# Redesigning a nanobody against a LysR family regulator

The target was a LysR family transcriptional regulator from Pseudomonadota, and the sequence used may represent just one domain of it. Its binding site was a largely helical surface, with hydrophobic side chains alongside a few charged residues and a short loop.

Target sequence: MDIVDELKAFVATARTGSFTAGAEQLGVSNRLTSKYVAELEARLGARLLQRTTRKVGLAPGGEDLLARAPAVLDG

The starting binder, a 115-residue nanobody: QVQLVESGGALVQPGGSLRLSCAASGFTDDIYVMRWYRQAPGKEREWVAGMLYIVGFTSYEDSVKGRFTISRDDARNTVYLQMNSLKPEDTAVYYCNVDSSGDYWGQGTQVTVSS

Computed backbone of the complex, before any changes:
């Protein structure tokens, strides 16, 4: 599994607040987007997203990673 | 080929400190995760800390948070694990791991915390 794809999925989901909107931005399925984020969380040993009944938010590790990730992905 | 060599393991008293080093060579990937694992005798290897290397994102297992700090020195191509306030339950062989285009492990370094 490609760490770059996993990181892109995390950022898209975090910025849009939704797996559906994030998956649309990436041009992939909701299932694949969710799988990528789960694999990134496992790889890093950290919870990055918090799922509530209506939306996807950031766990503290996710706030930290989101602050750092655009420099790598945009470059 | 990625090669990882750990060093710095020692015998220390409870409350003491150690810094482990993991010297890495052969990296070709820009984005990878560096991790520390440990294994006590008769137990499974367990994750301790990790770093998404290029951005410096760090994470820690709950029992070591506030006591252990993972860091890096790009000039020396080396990752460190600073271990403070050591406890007998921290006794283990500590392994460096790189998760990239492959999964790479060092040979381990023994840390013993004993009163």
């Amino acid at each position: 599994m490609d760490i770059v794809d996993e990181l892109k999925a995390f950022v898209a989901t975090a910025r849009t607040g939704s797996f559906t909107a994030g998956a649309e931005q990436l041009g992939v399925s909701n299932r694949l987007t969710s799988k990528y984020v789960a694999e990134l969380e496992a790889r890093l040993g950290a919870r990055l997203l918090q799922r509530t009944t209506r939306k996807v938010g950031l766990a503290p590790g996710g706030e930290d990673l989101l602050a750092r990730a655009p420099a790598v992905l945009d470059g | 080929q990625v090669q990882l060599v750990e060093s710095g393991g020692a015998l220390v008293q409870p409350g003491g400190s150690l810094r482990l080093s993991c010297a890495a060579s052969g990296f070709t990937d820009d984005i990878y995760v560096m991790r520390w694992y440990r294994q006590a005798p008769g137990k499974e290897r367990e994750w301790v800390a990790g770093m998404l290397y290029i951005v410096g994102f760090t994470s820690y297992e709950d029992s070591v948070k506030g006591r252990f700090t993972i860091s890096r020195d790009d000039a020396r191509n080396t990752v460190y694990l600073q271990m403070n306030s050591l406890k007998p339950e921290d006794t283990a062989v500590y392994y460096c791991n790189v998760d990239s285009s492959g999964d790479y492990w060092g040979q381990g370094t023994q840390v013993t915390v004993s009163s």

All structures and binding outcomes here were estimated computationally, and none was measured. Residues are numbered sequentially along each chain, not by an antibody scheme.

In the starting model, the binder's I31 in CDR1 lay against target I3 and V72, while its CDR2 residues I54, V55 and F57 covered a surface running from target V72 to L44. Binder V33, R35 and D99 gathered around target R43, and binder W47 and S59 met target G45 and L44, respectively. Each variant was made from, and compared with, the best design so far, called the working design.

1. For the Y32F, F57Y and S59F variant, predicted binding deteriorated sharply. Binder F57 had rested among target L44, A46, G61, D64 and L65, S59 had hydrogen-bonded to the L44 backbone, and Y32 had grazed I3. The variant could not be placed reliably. Burying a new hydroxyl at 57 or losing one at 59 could have been costly, but the effects were not separated.

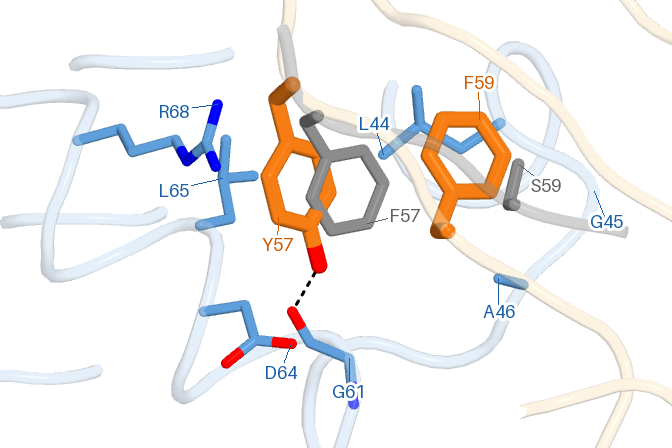
F57Y and S59F near target L44, A46, D64 and L65, with old side chains in gray, new ones in orange and target residues in blue. The close-ups each come from a single predicted structure, whose polar contacts are dashed; the text follows the consensus of the predictions, so the two can differ.

2. Following I31V and R35L, predicted affinity fell far below that of the working design. Valine shortened the side chain that had met target I3 and V72, and leucine could not reproduce the hydrogen bond from binder R35 to the target's R43 backbone. No dependable binding geometry emerged, and either loss may have mattered.

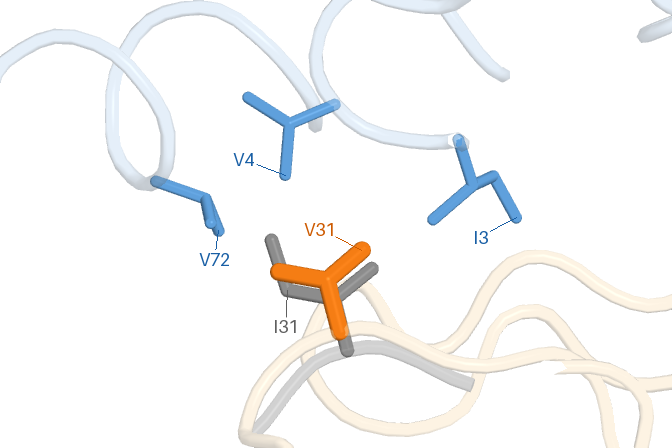
I31V beside target I3, V4 and V72.

3. I31F was predicted to be favorable for binding. Isoleucine had contacted target I3 and V72, whereas phenylalanine lay against V4 and V72. The larger, flat ring probably covered this hydrophobic patch more fully. I31F was carried into the working design.

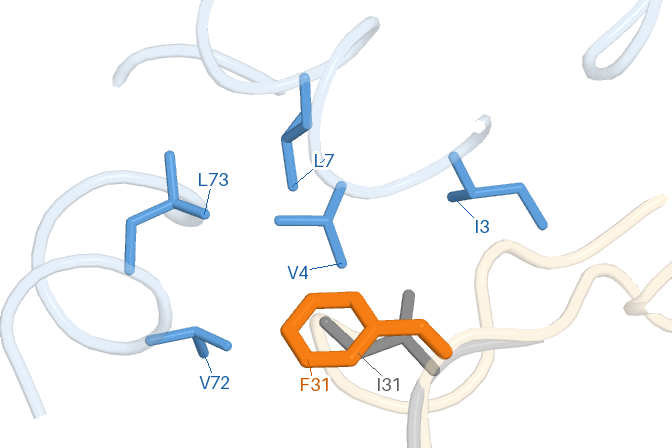
I31F among target I3, V4, L7 and V72.

4. With F31L, I54A and S100G, the modelled interaction was essentially unaffected. Binder L31 contacted target I3 and V4 but not V72, A54 only brushed V72, and G100 lost serine's faint contact with I3. Leucine may have been an adequate hydrophobic substitute, or opposing effects may have cancelled. The working design kept F31, I54 and S100.

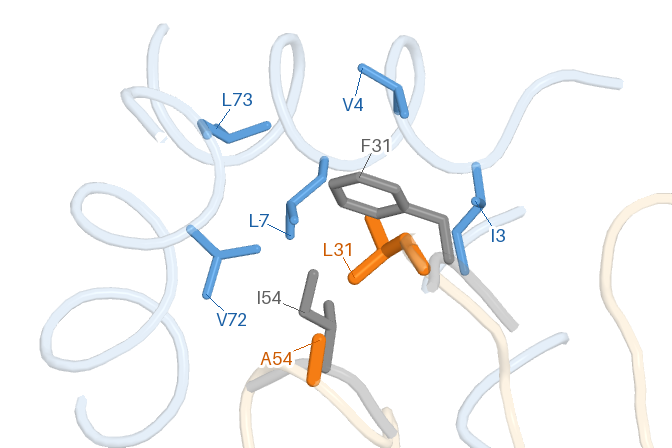
F31L and I54A with target I3, V4, L7 and V72.

5. For the F31D variant, computed binding deteriorated. The ring that had covered target V4 and V72 gave way to a carboxylate near the target's D2, and binder V55 no longer rested against target R68. Lost hydrophobic contact and repulsion between like charges were both plausible causes.

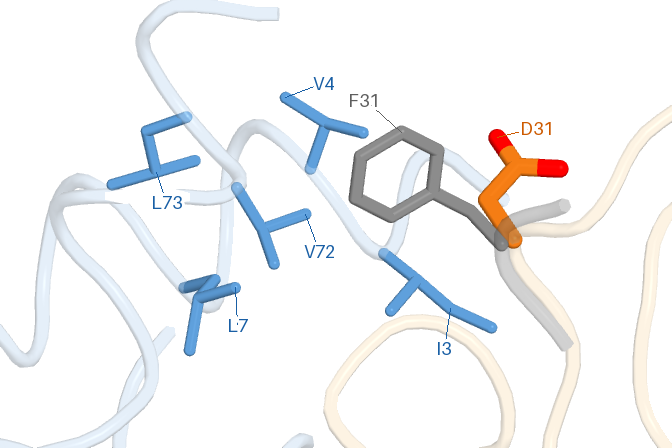
F31D near target I3, V4, L7 and V72.

6. Predicted affinity was maintained following G56S. Glycine and serine alike made only glancing contact with target R68. Binder F31 gained contact with target L7, and binder D99 with target R43, but these brought no clear advantage and the replacement was not kept.

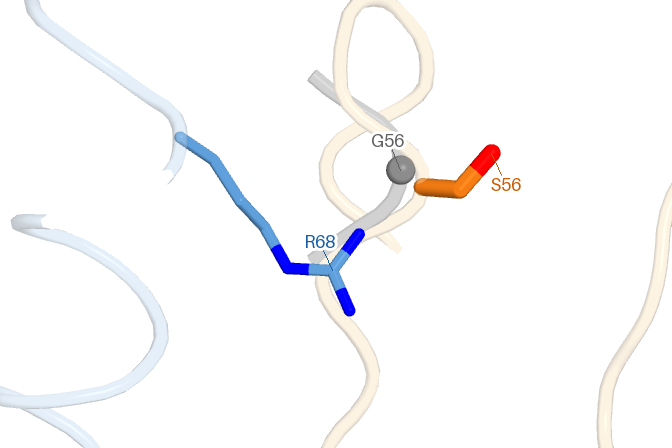
G56S next to target R68.

7. V55T and S100G together were computed to favor binding. Threonine, similar in shape to valine, preserved the contacts with target R68 and V72. It also made a backbone hydrogen bond to R68, which V55 had shown in the starting model but not after I31F. Binder position 100 skimmed target I3 before and after. The recovered bond may explain the gain, though neither replacement was tested alone. Both joined the working design.

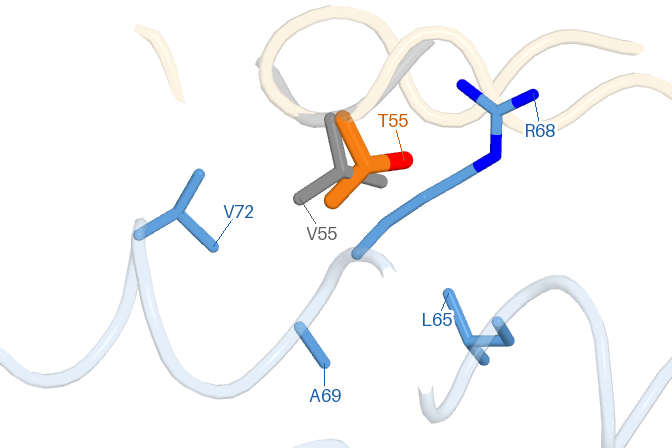
V55T with target L65, R68, A69 and V72.

8. With Y32M, R35K and F57L, the predicted interaction suffered badly. Binder Y32 had been marginal, but R35 had bonded to the target's R43 backbone and F57 had filled the broad surface around target L44, L48 and L65. Lysine has less reach than arginine and leucine less area than phenylalanine. With no reliable model of the complex, these remained only possible explanations.

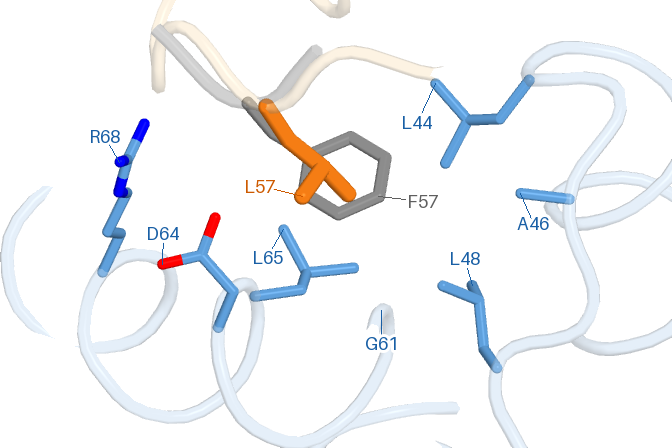
F57L among target L44, A46, L48, G61, D64 and L65.

9. For the D30N, Y53I and I54A variant, predicted binding improved. Binder positions 30 and 53 had no lasting contact with the target before or after, and alanine at 54 largely withdrew from target V72. Binder F31 gained contact with target L7, perhaps because the loops settled differently. That contact had also appeared in variant 6 without benefit, so the contacts did not fully explain the gain. All three replacements entered the working design.

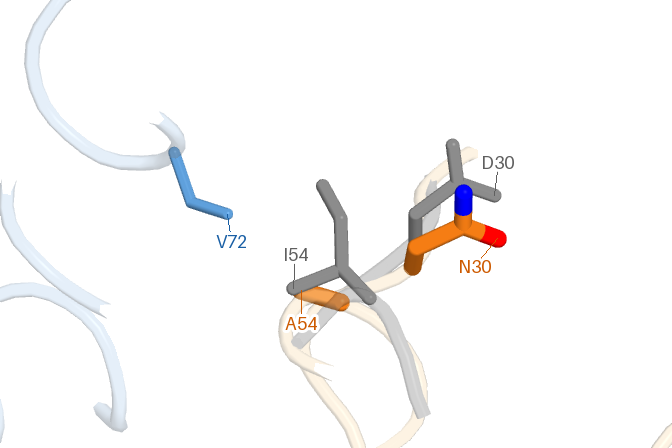
I54A and D30N, shown with target V72.

10. Following M34L and S101D, computed affinity stayed about level with that of the working design. Neither binder position, one in CDR1 and the other in CDR3, engaged the target consistently in either form. The pair was not adopted.

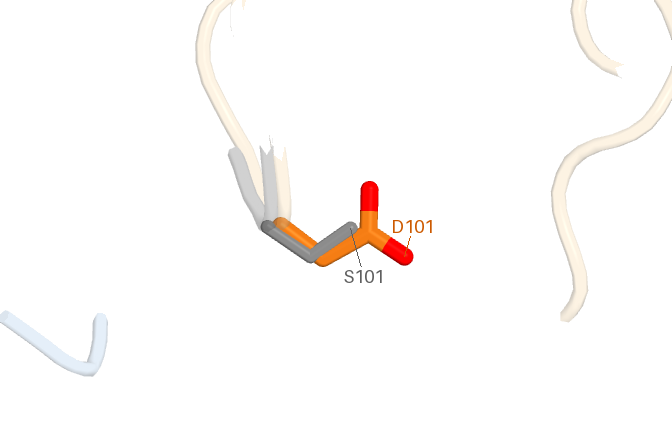
S101D, with no target residue close enough to draw.

11. D103E was predicted to be neutral for binding. It lengthened a CDR3 side chain while keeping its charge, and neither version held a contact with the target. Binder F31 picked up target I3 to no evident effect, and the working design retained D103.

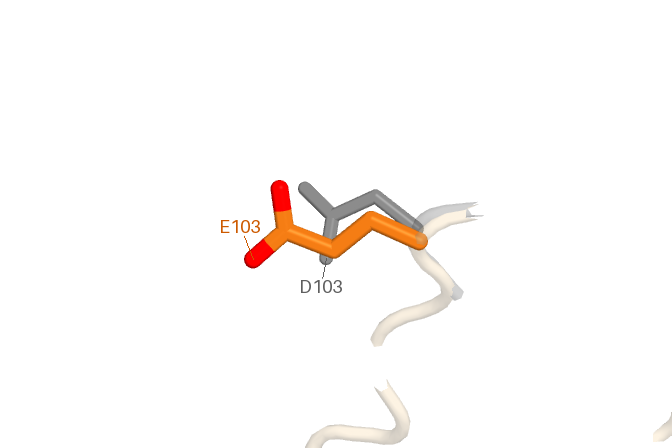
D103E, with no target residue within drawing range.

12. With F31G and G56S, the modelled interaction suffered greatly. Binder F31 had spanned target V4, L7 and V72, while glycine merely brushed I3. Binder L52 also lost its contact with target L7, and position 56 stayed at the fringe of target R68. Since G56S alone had been neutral in an earlier design, removal of the ring was the likelier cause.

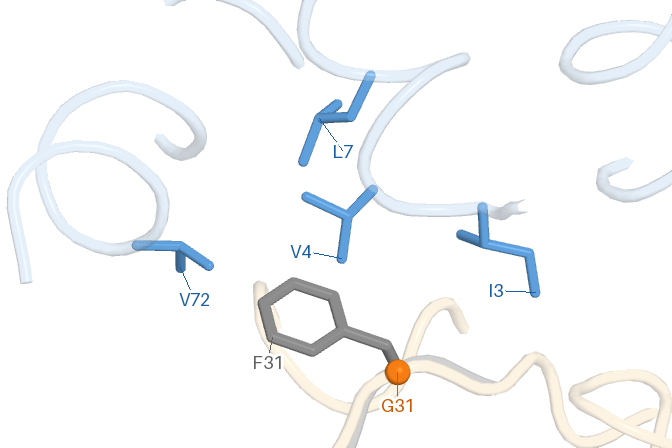
F31G beside target I3, V4, L7 and V72.

13. For the L52E variant, binding was predicted to deteriorate severely. This CDR2 leucine had lain against target L7, and with glutamate there was no trustworthy placement of the binder. A carboxylate in such hydrophobic surroundings would probably have to shed water without finding a polar partner in return.

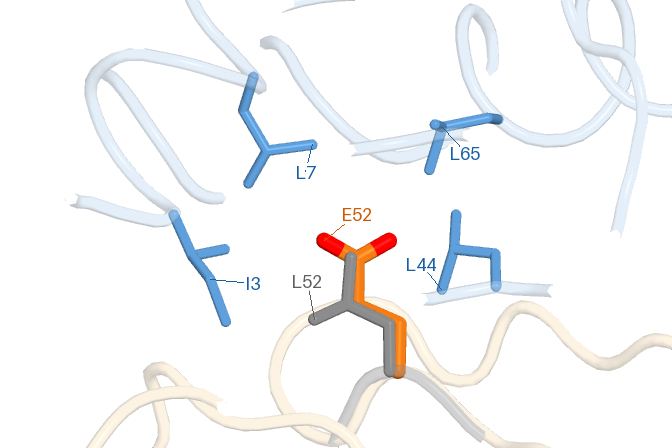
L52E laid onto the earlier design's pose, near target I3, L7, L44 and L65.

14. Computed affinity decreased steeply following V33W. The binder's compact valine had fitted against target L44. Tryptophan's double ring was probably too large for that space, although the variant gave no convincing complex in which to check.

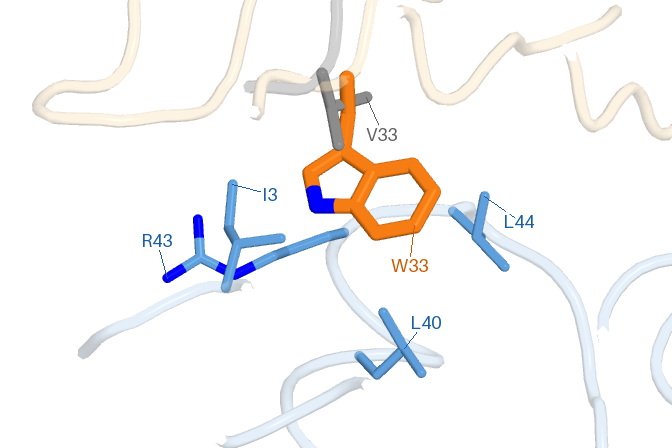
V33W with target I3, L40, R43 and L44.

15. A54F with G100E was predicted to be strongly unfavorable for binding. Binder F54 made fuller contact with target V72 than alanine had, while E100 lost glycine's light touch on target I3 and R43. Binder F31 and L52 both lost target L7, with L52 meeting I3 instead. The new ring may have displaced its neighbors, but the glutamate could also have contributed.

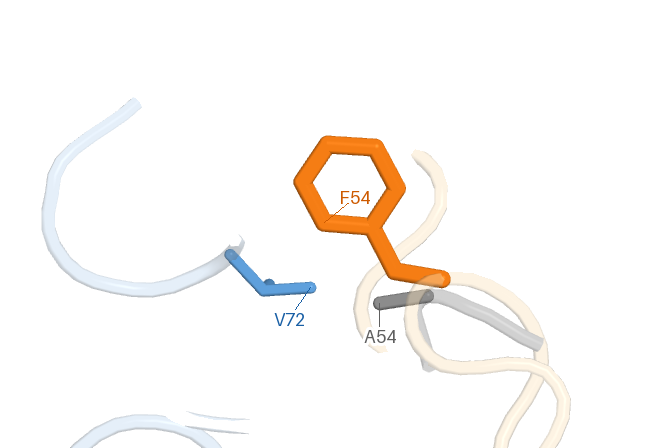
A54F next to target V72.

16. With V33L, A54E and T55R, the computed interaction suffered heavily. Binder V33 had met target L44, A54 had grazed V72, and T55 had nestled against L65, R68 and V72 with a backbone hydrogen bond to R68. No reliable arrangement was found for the variant. All three side chains grew, so crowding was plausible, as was repulsion between the new arginine and target R68.

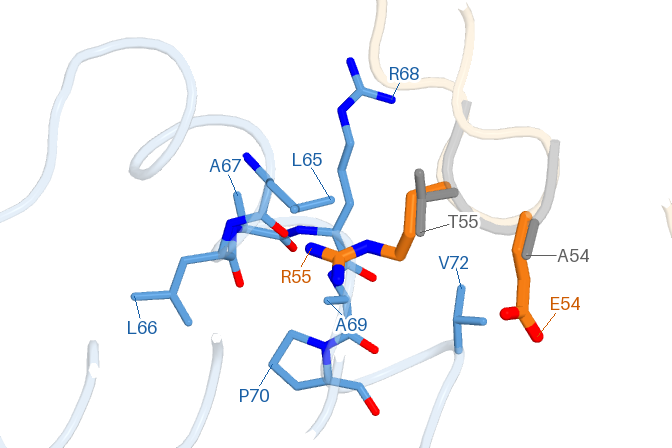
T55R and A54E laid onto the earlier design's pose, near target L65, R68, A69 and V72.

17. For the F31A variant, predicted binding deteriorated greatly. Alanine only skimmed target I3 and V4, where the ring had covered V4, L7 and V72. Binder L52 again lost target L7, and closer contact between binder A54 and target V72 did not compensate. This single replacement supported the idea that position 31 needed hydrophobic bulk.

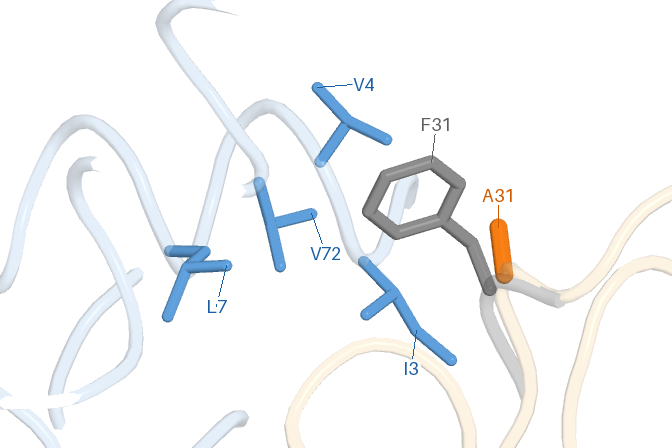
F31A among target I3, V4, L7 and V72.

18. Modelled affinity was maintained following M34L alone. As in variant 10, neither methionine nor leucine at this binder position made a persistent contact with the target. The working design kept M34.

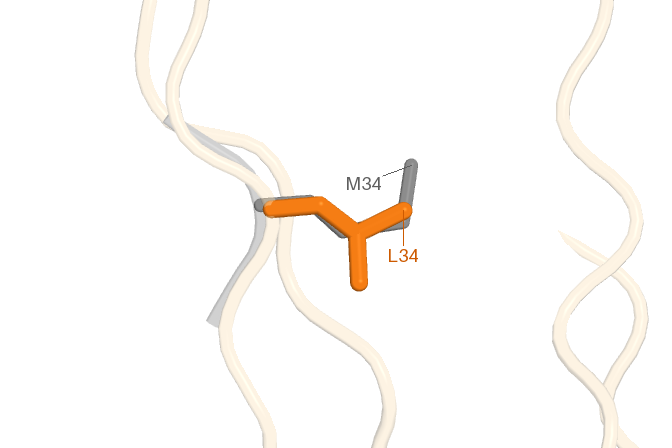
M34L, with no target residue near enough to show.

19. S101D alone was computed to be neutral for binding. Neither serine nor aspartate engaged the target steadily, and the replacement was not kept. Together with variant 18, this suggested that variant 10 had combined two harmless changes, with no hidden gain offset by a loss.

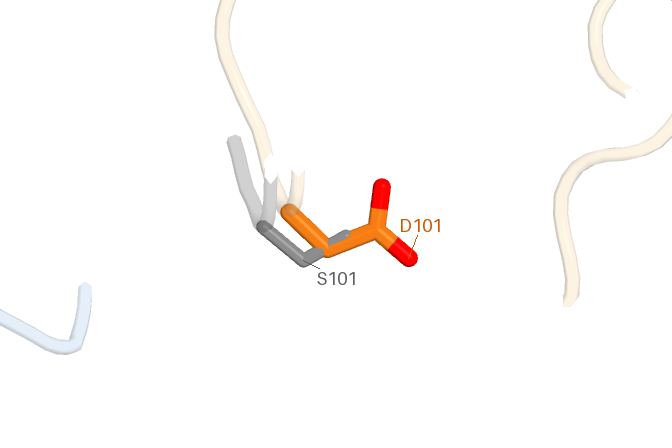
S101D, with no target residue close enough to appear.

The best design overall was variant 9, which carried D30N, I31F, Y53I, I54A, V55T and S100G. It was predicted to bind far better than the starting nanobody, and its interface was modelled with confidence.

Final sequence: QVQLVESGGALVQPGGSLRLSCAASGFTDNFYVMRWYRQAPGKEREWVAGMLIATGFTSYEDSVKGRFTISRDDARNTVYLQMNSLKPEDTAVYYCNVDGSGDYWGQGTQVTVSS

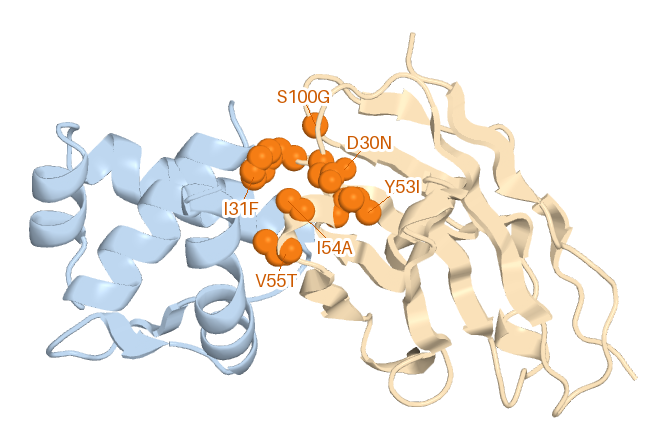
The whole final complex, with the target in pale blue, the binder in pale orange and side chains that differ from the start as orange spheres.

For this target, the predictions favored a large hydrophobic side chain at binder position 31, covering target V4, L7 and V72. Phenylalanine did better than isoleucine, leucine was tolerated in one combination, and tiny or acidic residues fared poorly. They also favored a nonpolar residue at binder 52 against target L7 and a compact one at binder 33 against target L44. Glutamate at the former and tryptophan at the latter were each very damaging alone.

Evidence elsewhere was less direct because replacements came in groups. The favored binder had a small A54 beside target V72, T55 against the helix bearing target R68, and F57 across the surface around target L44 and L65. Its R35 and S59 hydrogen-bonded to the target backbone at R43 and L44. Binder W47 rested on target G45 and binder D99 formed a salt bridge with target R43, though neither was varied. The replacements tried at binder 34, 56, 101 and 103 made little difference.

Overall, the predictions favored covering the target's hydrophobic patch with side chains sized to fit and preserving the hydrogen bonds around it, while avoiding negative charge at binder 31 and 52, a small residue at 31, and excess bulk at 33 and possibly 54.